# Changing an antibody Fv against the CWC22 MI domain

The target is the MI domain of the Caenorhabditis elegans pre-mRNA-splicing factor CWC22 homolog.

Target sequence: AFRREVYLTMQSSLDYQEAAHKLLKMKIPDSMQNELCAMLVDCCAQQRTYERFYGMLIERFCRLRLEYQQYFEKLCQDTYSTIHRIDITKLRNLARLIAHLLSTDAIDWKILADMKM

Starting Fv, with VH and VL each numbered sequentially: VH: EVQLVQSGAEVKKPGASVKVSCKASGYTSTDVIMHWVRQAPGQGLEWIGGIRVNKGVTKYRQKFQGRVTMTADTSTSTVYMELSSLRSEDTAVYYCARQDDSDDSYYYYGDLAVWGQGTLVTVSS VL: DVQVTQSPSSLSASVGDRVTITCRSSQSLEVNPRTNALSWYLHKPGKAPQLLIYEASNRFSGVPDRFSGSGSGTDFTLTISSLQPEDFATYYCMQNLLYPYTFGQGTKVEIK

Co-folded model of the target and the binder:
């Protein structure tokens, strides 16, 4: 139910600003906030190709609160630690997402020090 | 550089429909939102609606809901706006415009960064 | 709908003058701290509008540095520090916080 509502919100929105507005107006309890963040990353990864919609949406959340930024930083690090299990399409989308978030300073470059580049 | 080229001027009678095209050239991605804005004589700019090109999702200003349809043909990099049940008040220059959508690391938060040249639609009774 | 109102509706100025145009929104346009969903456009007869300023204060690529934007919340300002002959045009603010996007009524800048 929660995952379906978030998914439909993203698919029916014209742009990332509309999606962000709708998601923020949902009564998402604090216990579900990290699930929301995981869903945003997962939806980005599952697209046929990388879409800026998700990069912009996730960036917006990173800038709203430090807790969101920290969740997305951890999700990026977890992606790195499981890279060998991720299919190539998802990996390419996630790489583009991480590049976007780093290039816009939405997440801290410090996460690269923990990733063996 | 991305350019937007619109179809030519149209003269229509009240009650008719018009379909304006907007073709993108240069570097183009389907990961874009295309907007339509009009300016009636002596008036300001008025947002009509927009379309998320790769998904076909549309949003229209309420006053046009039911009369406007926006579509996209990704194979030709062309979006269309069709306005039906035309009235004399619909006489205007119609512009397509797109949000900045670059694959470079640059991101602009500005809306309506690239504009078509405009299409004059005249509705005469 | 979010309304934005510009002032003045027109003004006359000479080349070299400092010009200030204001835009007031019916509600806050703050997206997050320091980010406001307000943009400025220049429009000349017979030409397409041109983006000047996005997010209240950021100059779009290629826009001369004599154009600057400021303000937050509900009150915003476009400033042209030294008016040039090519700057005589109509200027519009637009909010893009919520659909439908809405423009101010425009400010016509005319040569004195």

All structures and binding effects described here are computed predictions, not measurements.

## VH V to Y at position 32, K to I at 55; VL N to T at 32

Problem: VH K55 bonds to target Q47 and E51, VH V32 lacks steady contacts, and VL N32 grazes target R60, R63 and L64. Should we expect these changes to boost binding?

Solution: No, expect similar binding; the parent sequence stays. VH I55 meets target Q11 and VL T32 meets target R63, so packing may offset the lost polar bonds.

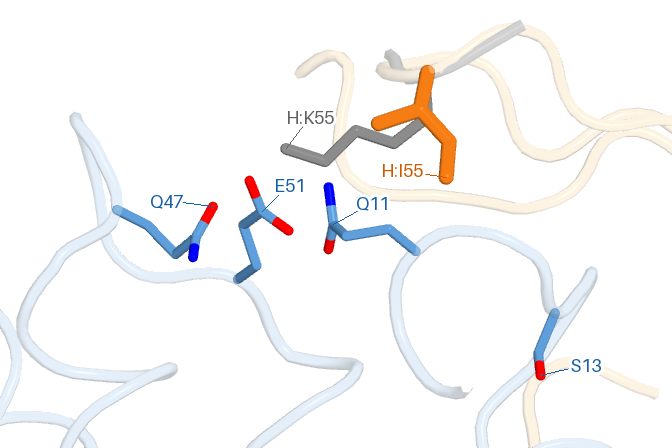
VH K to I at position 55 (old side chain gray, new orange), with target Q11, Q47 and E51 (blue). Here and below, any dashes link polar atoms that lie close in one sampled model; a bond that most other predictions lack is treated as absent in the text.

## VH D to Q at position 31; VL Y to R at 99

Problem: VH D31 contacts target E51 and R52. VL Y99 lies against target L14, D15 and E18, hydrogen-bonding to D15. Should this mutant enter affinity maturation?

Solution: No, it seems to undermine predicted binding. VH Q31 bonds to target T49, and VL R99 forms salt bridges with target D15 and E18. Charge pairing may not replace aromatic packing, though either change could be responsible.

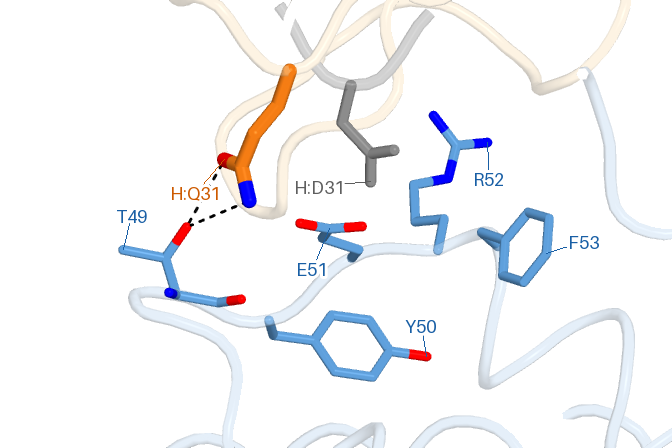
VH D to Q at position 31, with target T49, E51 and R52.

## VH Y to T at position 109; VL N to S at 96

Problem: VH Y109 rests on target M56; VL N96 brushes target Q17. Would ordering this mutant give a better binder?

Solution: No, a predicted equivalent, which is not kept. VH T109 contacts target Y16 and Q17, perhaps an even trade.

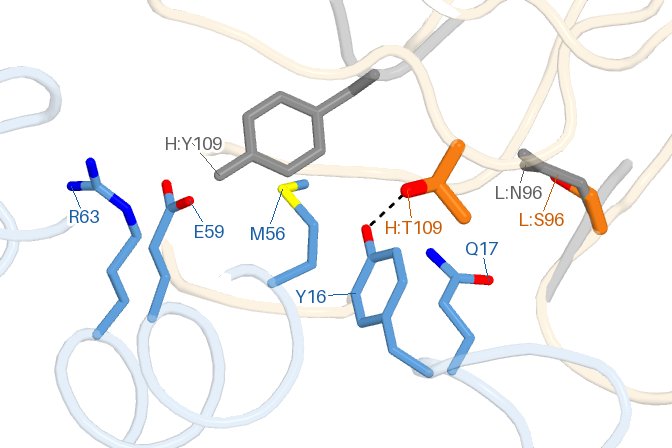
VH Y to T at position 109 and VL N to S at 96, with target Y16, Q17 and M56.

## VH D to H at position 31, Y to D at 109; VL N to Y at 32

Problem: VH D31 bonds to target R52's backbone, VH Y109 touches target M56, and VL N32 grazes target R60. Would this mutant bind differently from the parent sequence?

Solution: Yes, more weakly, the prediction says. VH D109 pairs with target R52, but VH H31 lacks the backbone bond, and VH R52 loses its salt bridge to target E51. These losses plausibly dominate.

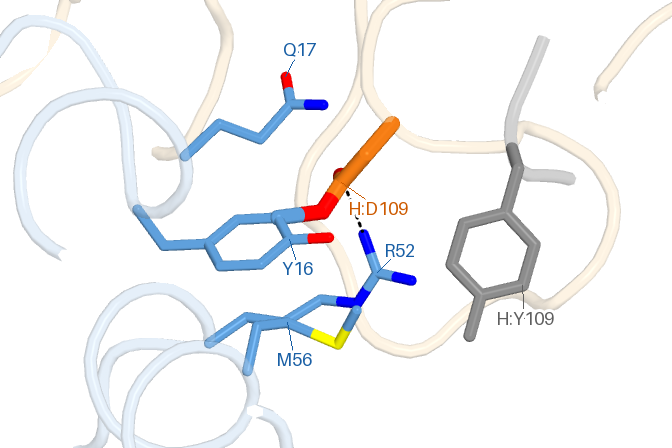
VH Y to D at position 109, overlaid, with target Y16, R52 and M56.

## VH D to Q at position 31, V to W at 57, Q to Y at 99

Problem: VH D31 contacts target E51 and R52, VH V57 touches target S12, and VH Q99 skims target D15. Is this a gain or a loss?

Solution: A predicted loss. VH Q31 and Y99 make hydrogen bonds and VH W57 reaches target Q11, yet VH R52 releases target M10, S13 and L14. Added bulk may unsettle it.

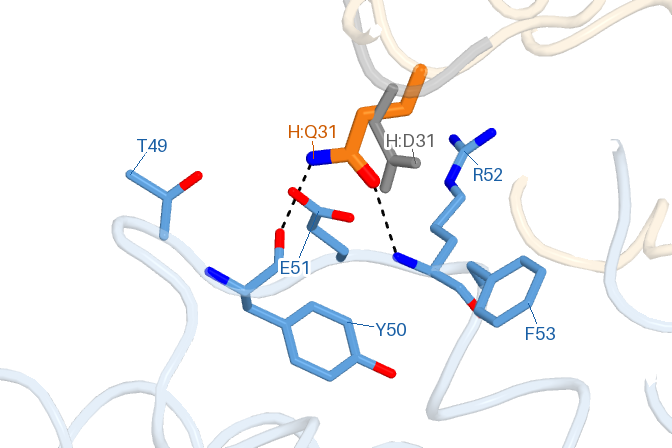
VH D to Q at position 31, with target Y50, E51 and R52.

## VH S to D at position 102, Y to T at 109; VL N to D at 32

Problem: VH S102 has no steady partner, VH Y109 touches target M56, and VL N32 skims target R60, R63 and L64. How does this mutant rate?

Solution: Neutral, by prediction, and not kept. VL D32 settles against target R63 and L64 while VH T109 makes no lasting contact, possibly cancelling out.

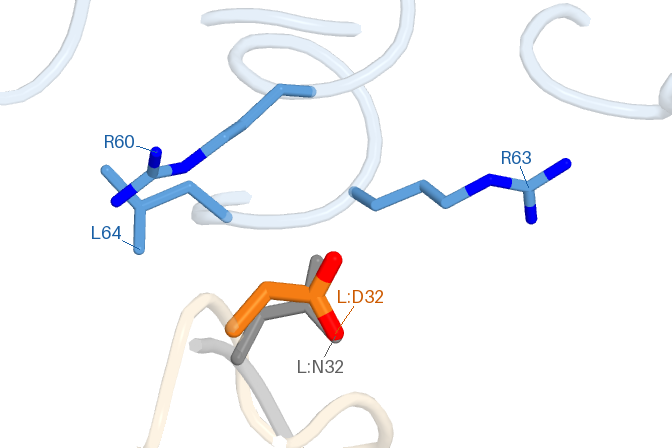
VL N to D at position 32, with target R60, R63 and L64.

## VH D to N at position 101, G to L at 110; VL N to T at 32

Problem: VH D101 brushes target R52, VH G110 lacks steady contacts, and VL N32 grazes target R60. Should we expect a boost?

Solution: Yes, a boost is predicted, and this becomes the parent sequence. VH N101 hydrogen-bonds to target R52, VH L110 covers target D15, Y16 and Q17, and the VL N96 and L97 backbones bond to target Q17. Leucine may fill a gap, but no change is isolated.

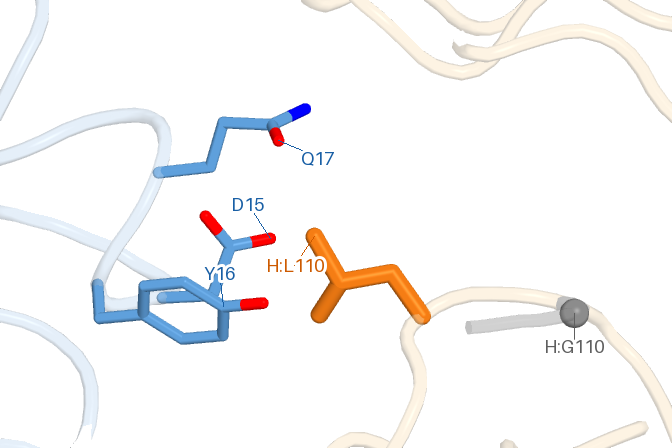
VH G to L at position 110, overlaid, with target D15, Y16 and Q17.

## VH N to W at position 101, Y to W at 107, L to H at 110

Problem: VH N101 and Y107 bond to target R52; VH L110 covers target D15 through Q17. Should this mutant enter affinity maturation?

Solution: No, modelled binding declines. VH W101 spreads over target D15, Y16, R52 and F53, but VH W107 and H110 disengage. Three large rings may fit this loop poorly.

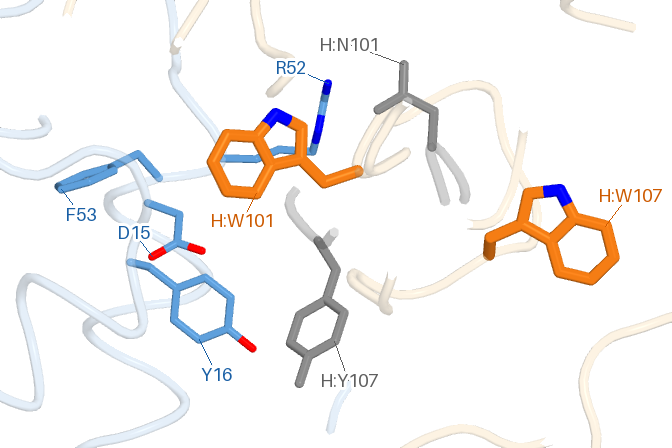
VH N to W at position 101 and Y to W at 107, overlaid, with target Y16 and R52.

## VH V to Y at position 32, V to T at 57

Problem: VH V32 grazes target R52; VH V57 rests on target S12 and L14. Would ordering this mutant give a better binder?

Solution: Yes, slightly better in prediction; both changes carry forward. VH T57, about valine's size, adds a hydrogen bond to target Q11's backbone. That may help, though VH Y32, without steady contacts, could act indirectly.

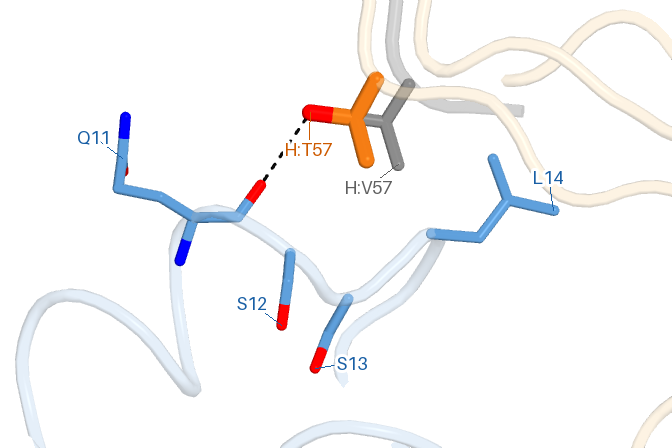
VH V to T at position 57, with target Q11, S12 and L14.

## VH I to F at position 33, R to L at 52

Problem: VH I33 sits on target L14 and D15. VH R52 bonds to the target's M10 and S13 backbones, touches its L14 and F53, and pairs with its E51. Would binding differ?

Solution: Yes, it is predicted to be far weaker. No reliable pose emerges, so new contacts are unknown. Leucine cannot supply arginine's polar bonds, and phenylalanine may crowd the site.

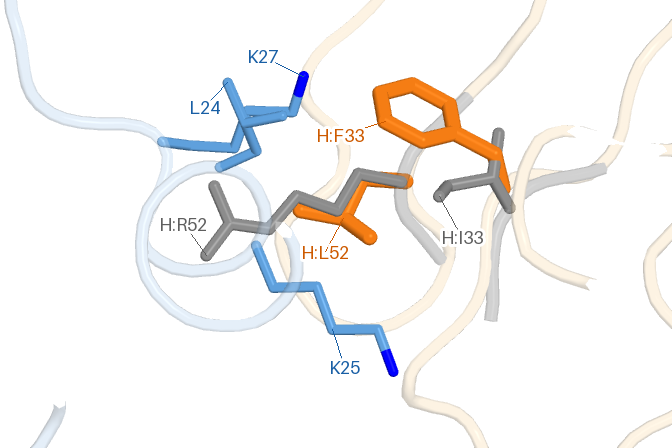
VH R to L at position 52 and I to F at 33, overlaid, with target L24, K25 and K27.

## VH K to I at position 55, Y to G at 106, Y to S at 107

Problem: VH K55 bonds to target Q47 and E51, VH Y106 contacts target A99 and H100, and VH Y107 contacts target R52 and T104. Gain or loss?

Solution: A slight predicted gain, giving a new parent sequence. VH I55 meets target Q11, VH S107 keeps the backbone bond to target R52, and VH G106 makes only glancing contacts. The rings seem dispensable, but the contacts leave the gain unexplained.

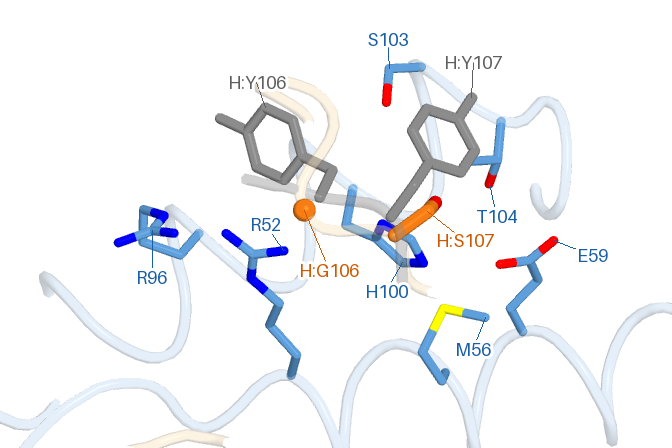
VH Y to G at position 106 and Y to S at 107, with target R52, H100 and T104.

## VH L to G at position 110; VL A to L at 37

Problem: VH L110 covers target D15 through Q17; VL A37 brushes target Q17. How does this mutant rate?

Solution: Neutral, as computed; the parent sequence stays. VH G110 gives up the packing, but VL L37 reaches target Q17 and VH D103 pairs with target R52, perhaps compensating.

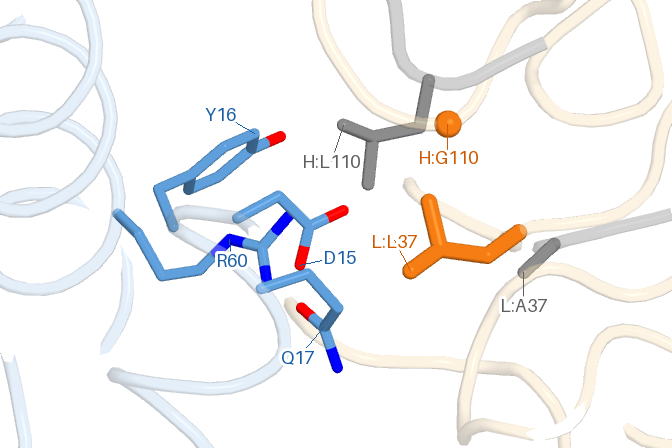
VH L to G at position 110 and VL A to L at 37, with target D15, Y16 and Q17.

## VH T to S at position 57, L to R at 110; VL Y to W at 99

Problem: VH T57 contacts target Q11 and S12, VH L110 target D15 through Q17, and VL Y99 target L14, D15 and E18. Should we expect a boost?

Solution: No, expect a steep decline. The pose shifts, VH S57 and R110 disengage, and VL W99 bonds to target S12 and E18. Disturbing three contact points together probably unseats the antibody.

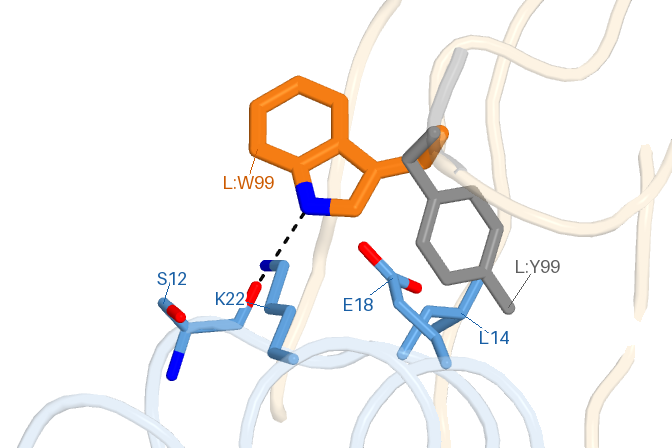
VL Y to W at position 99, overlaid, with target S12, L14 and E18.

## VH K to N at position 59; VL Y to G at 99

Problem: VH K59 pairs with target E18, near the target's like-charged K22. VL Y99 covers target L14, D15 and E18. Should this mutant enter affinity maturation?

Solution: No, predicted binding falls sharply. VH N59 hydrogen-bonds to target E18, but VL G99 holds nothing steadily. Losing the ring and the salt bridge may both matter.

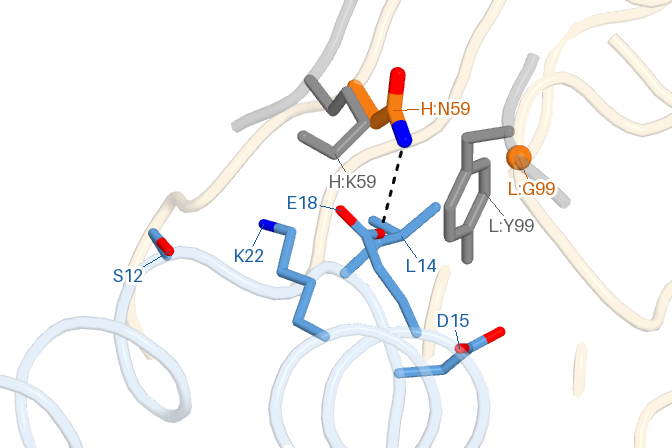
VH K to N at position 59 and VL Y to G at 99, with target L14, D15 and E18.

## What the target wants

The best design is predicted to bind far better than the start. It carries VH Y32, I55, T57, N101, G106, S107 and L110, plus VL T32.

Final sequence: VH: EVQLVQSGAEVKKPGASVKVSCKASGYTSTDYIMHWVRQAPGQGLEWIGGIRVNIGTTKYRQKFQGRVTMTADTSTSTVYMELSSLRSEDTAVYYCARQDNSDDSGSYYLDLAVWGQGTLVTVSS VL: DVQVTQSPSSLSASVGDRVTITCRSSQSLEVTPRTNALSWYLHKPGKAPQLLIYEASNRFSGVPDRFSGSGSGTDFTLTISSLQPEDFATYYCMQNLLYPYTFGQGTKVEIK

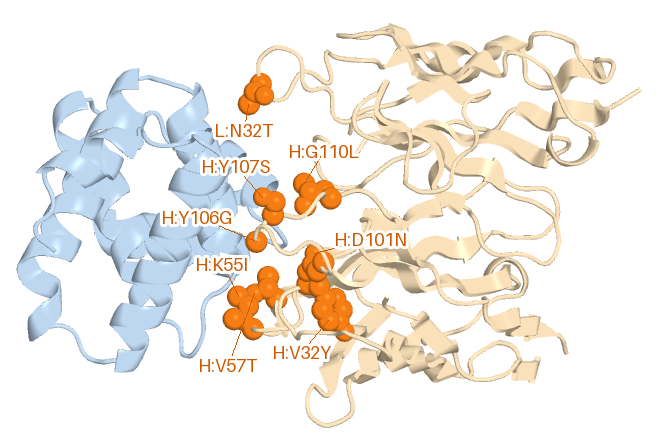
The final complex, target pale blue and binder pale orange, with changed side chains as orange spheres.

The predictions favor surrounding the target's S13 to D15 loop with an aliphatic VH I33, a hydrogen-bonding, charged VH R52 and an aromatic VL Y99. They also favor keeping VH D31 beside target R52 and a positive VH K59 opposite target E18. Predicted gains accompany small polar residues at VH 57 and 101, and leucine at VH 110 against target D15 through Q17.

They argue against crowding the VH 101 to 110 loop with tryptophans, or replacing VH D31, VL Y99 or the VH I33 and R52 pair. Every mutant combines changes, so each single-position preference remains an inference.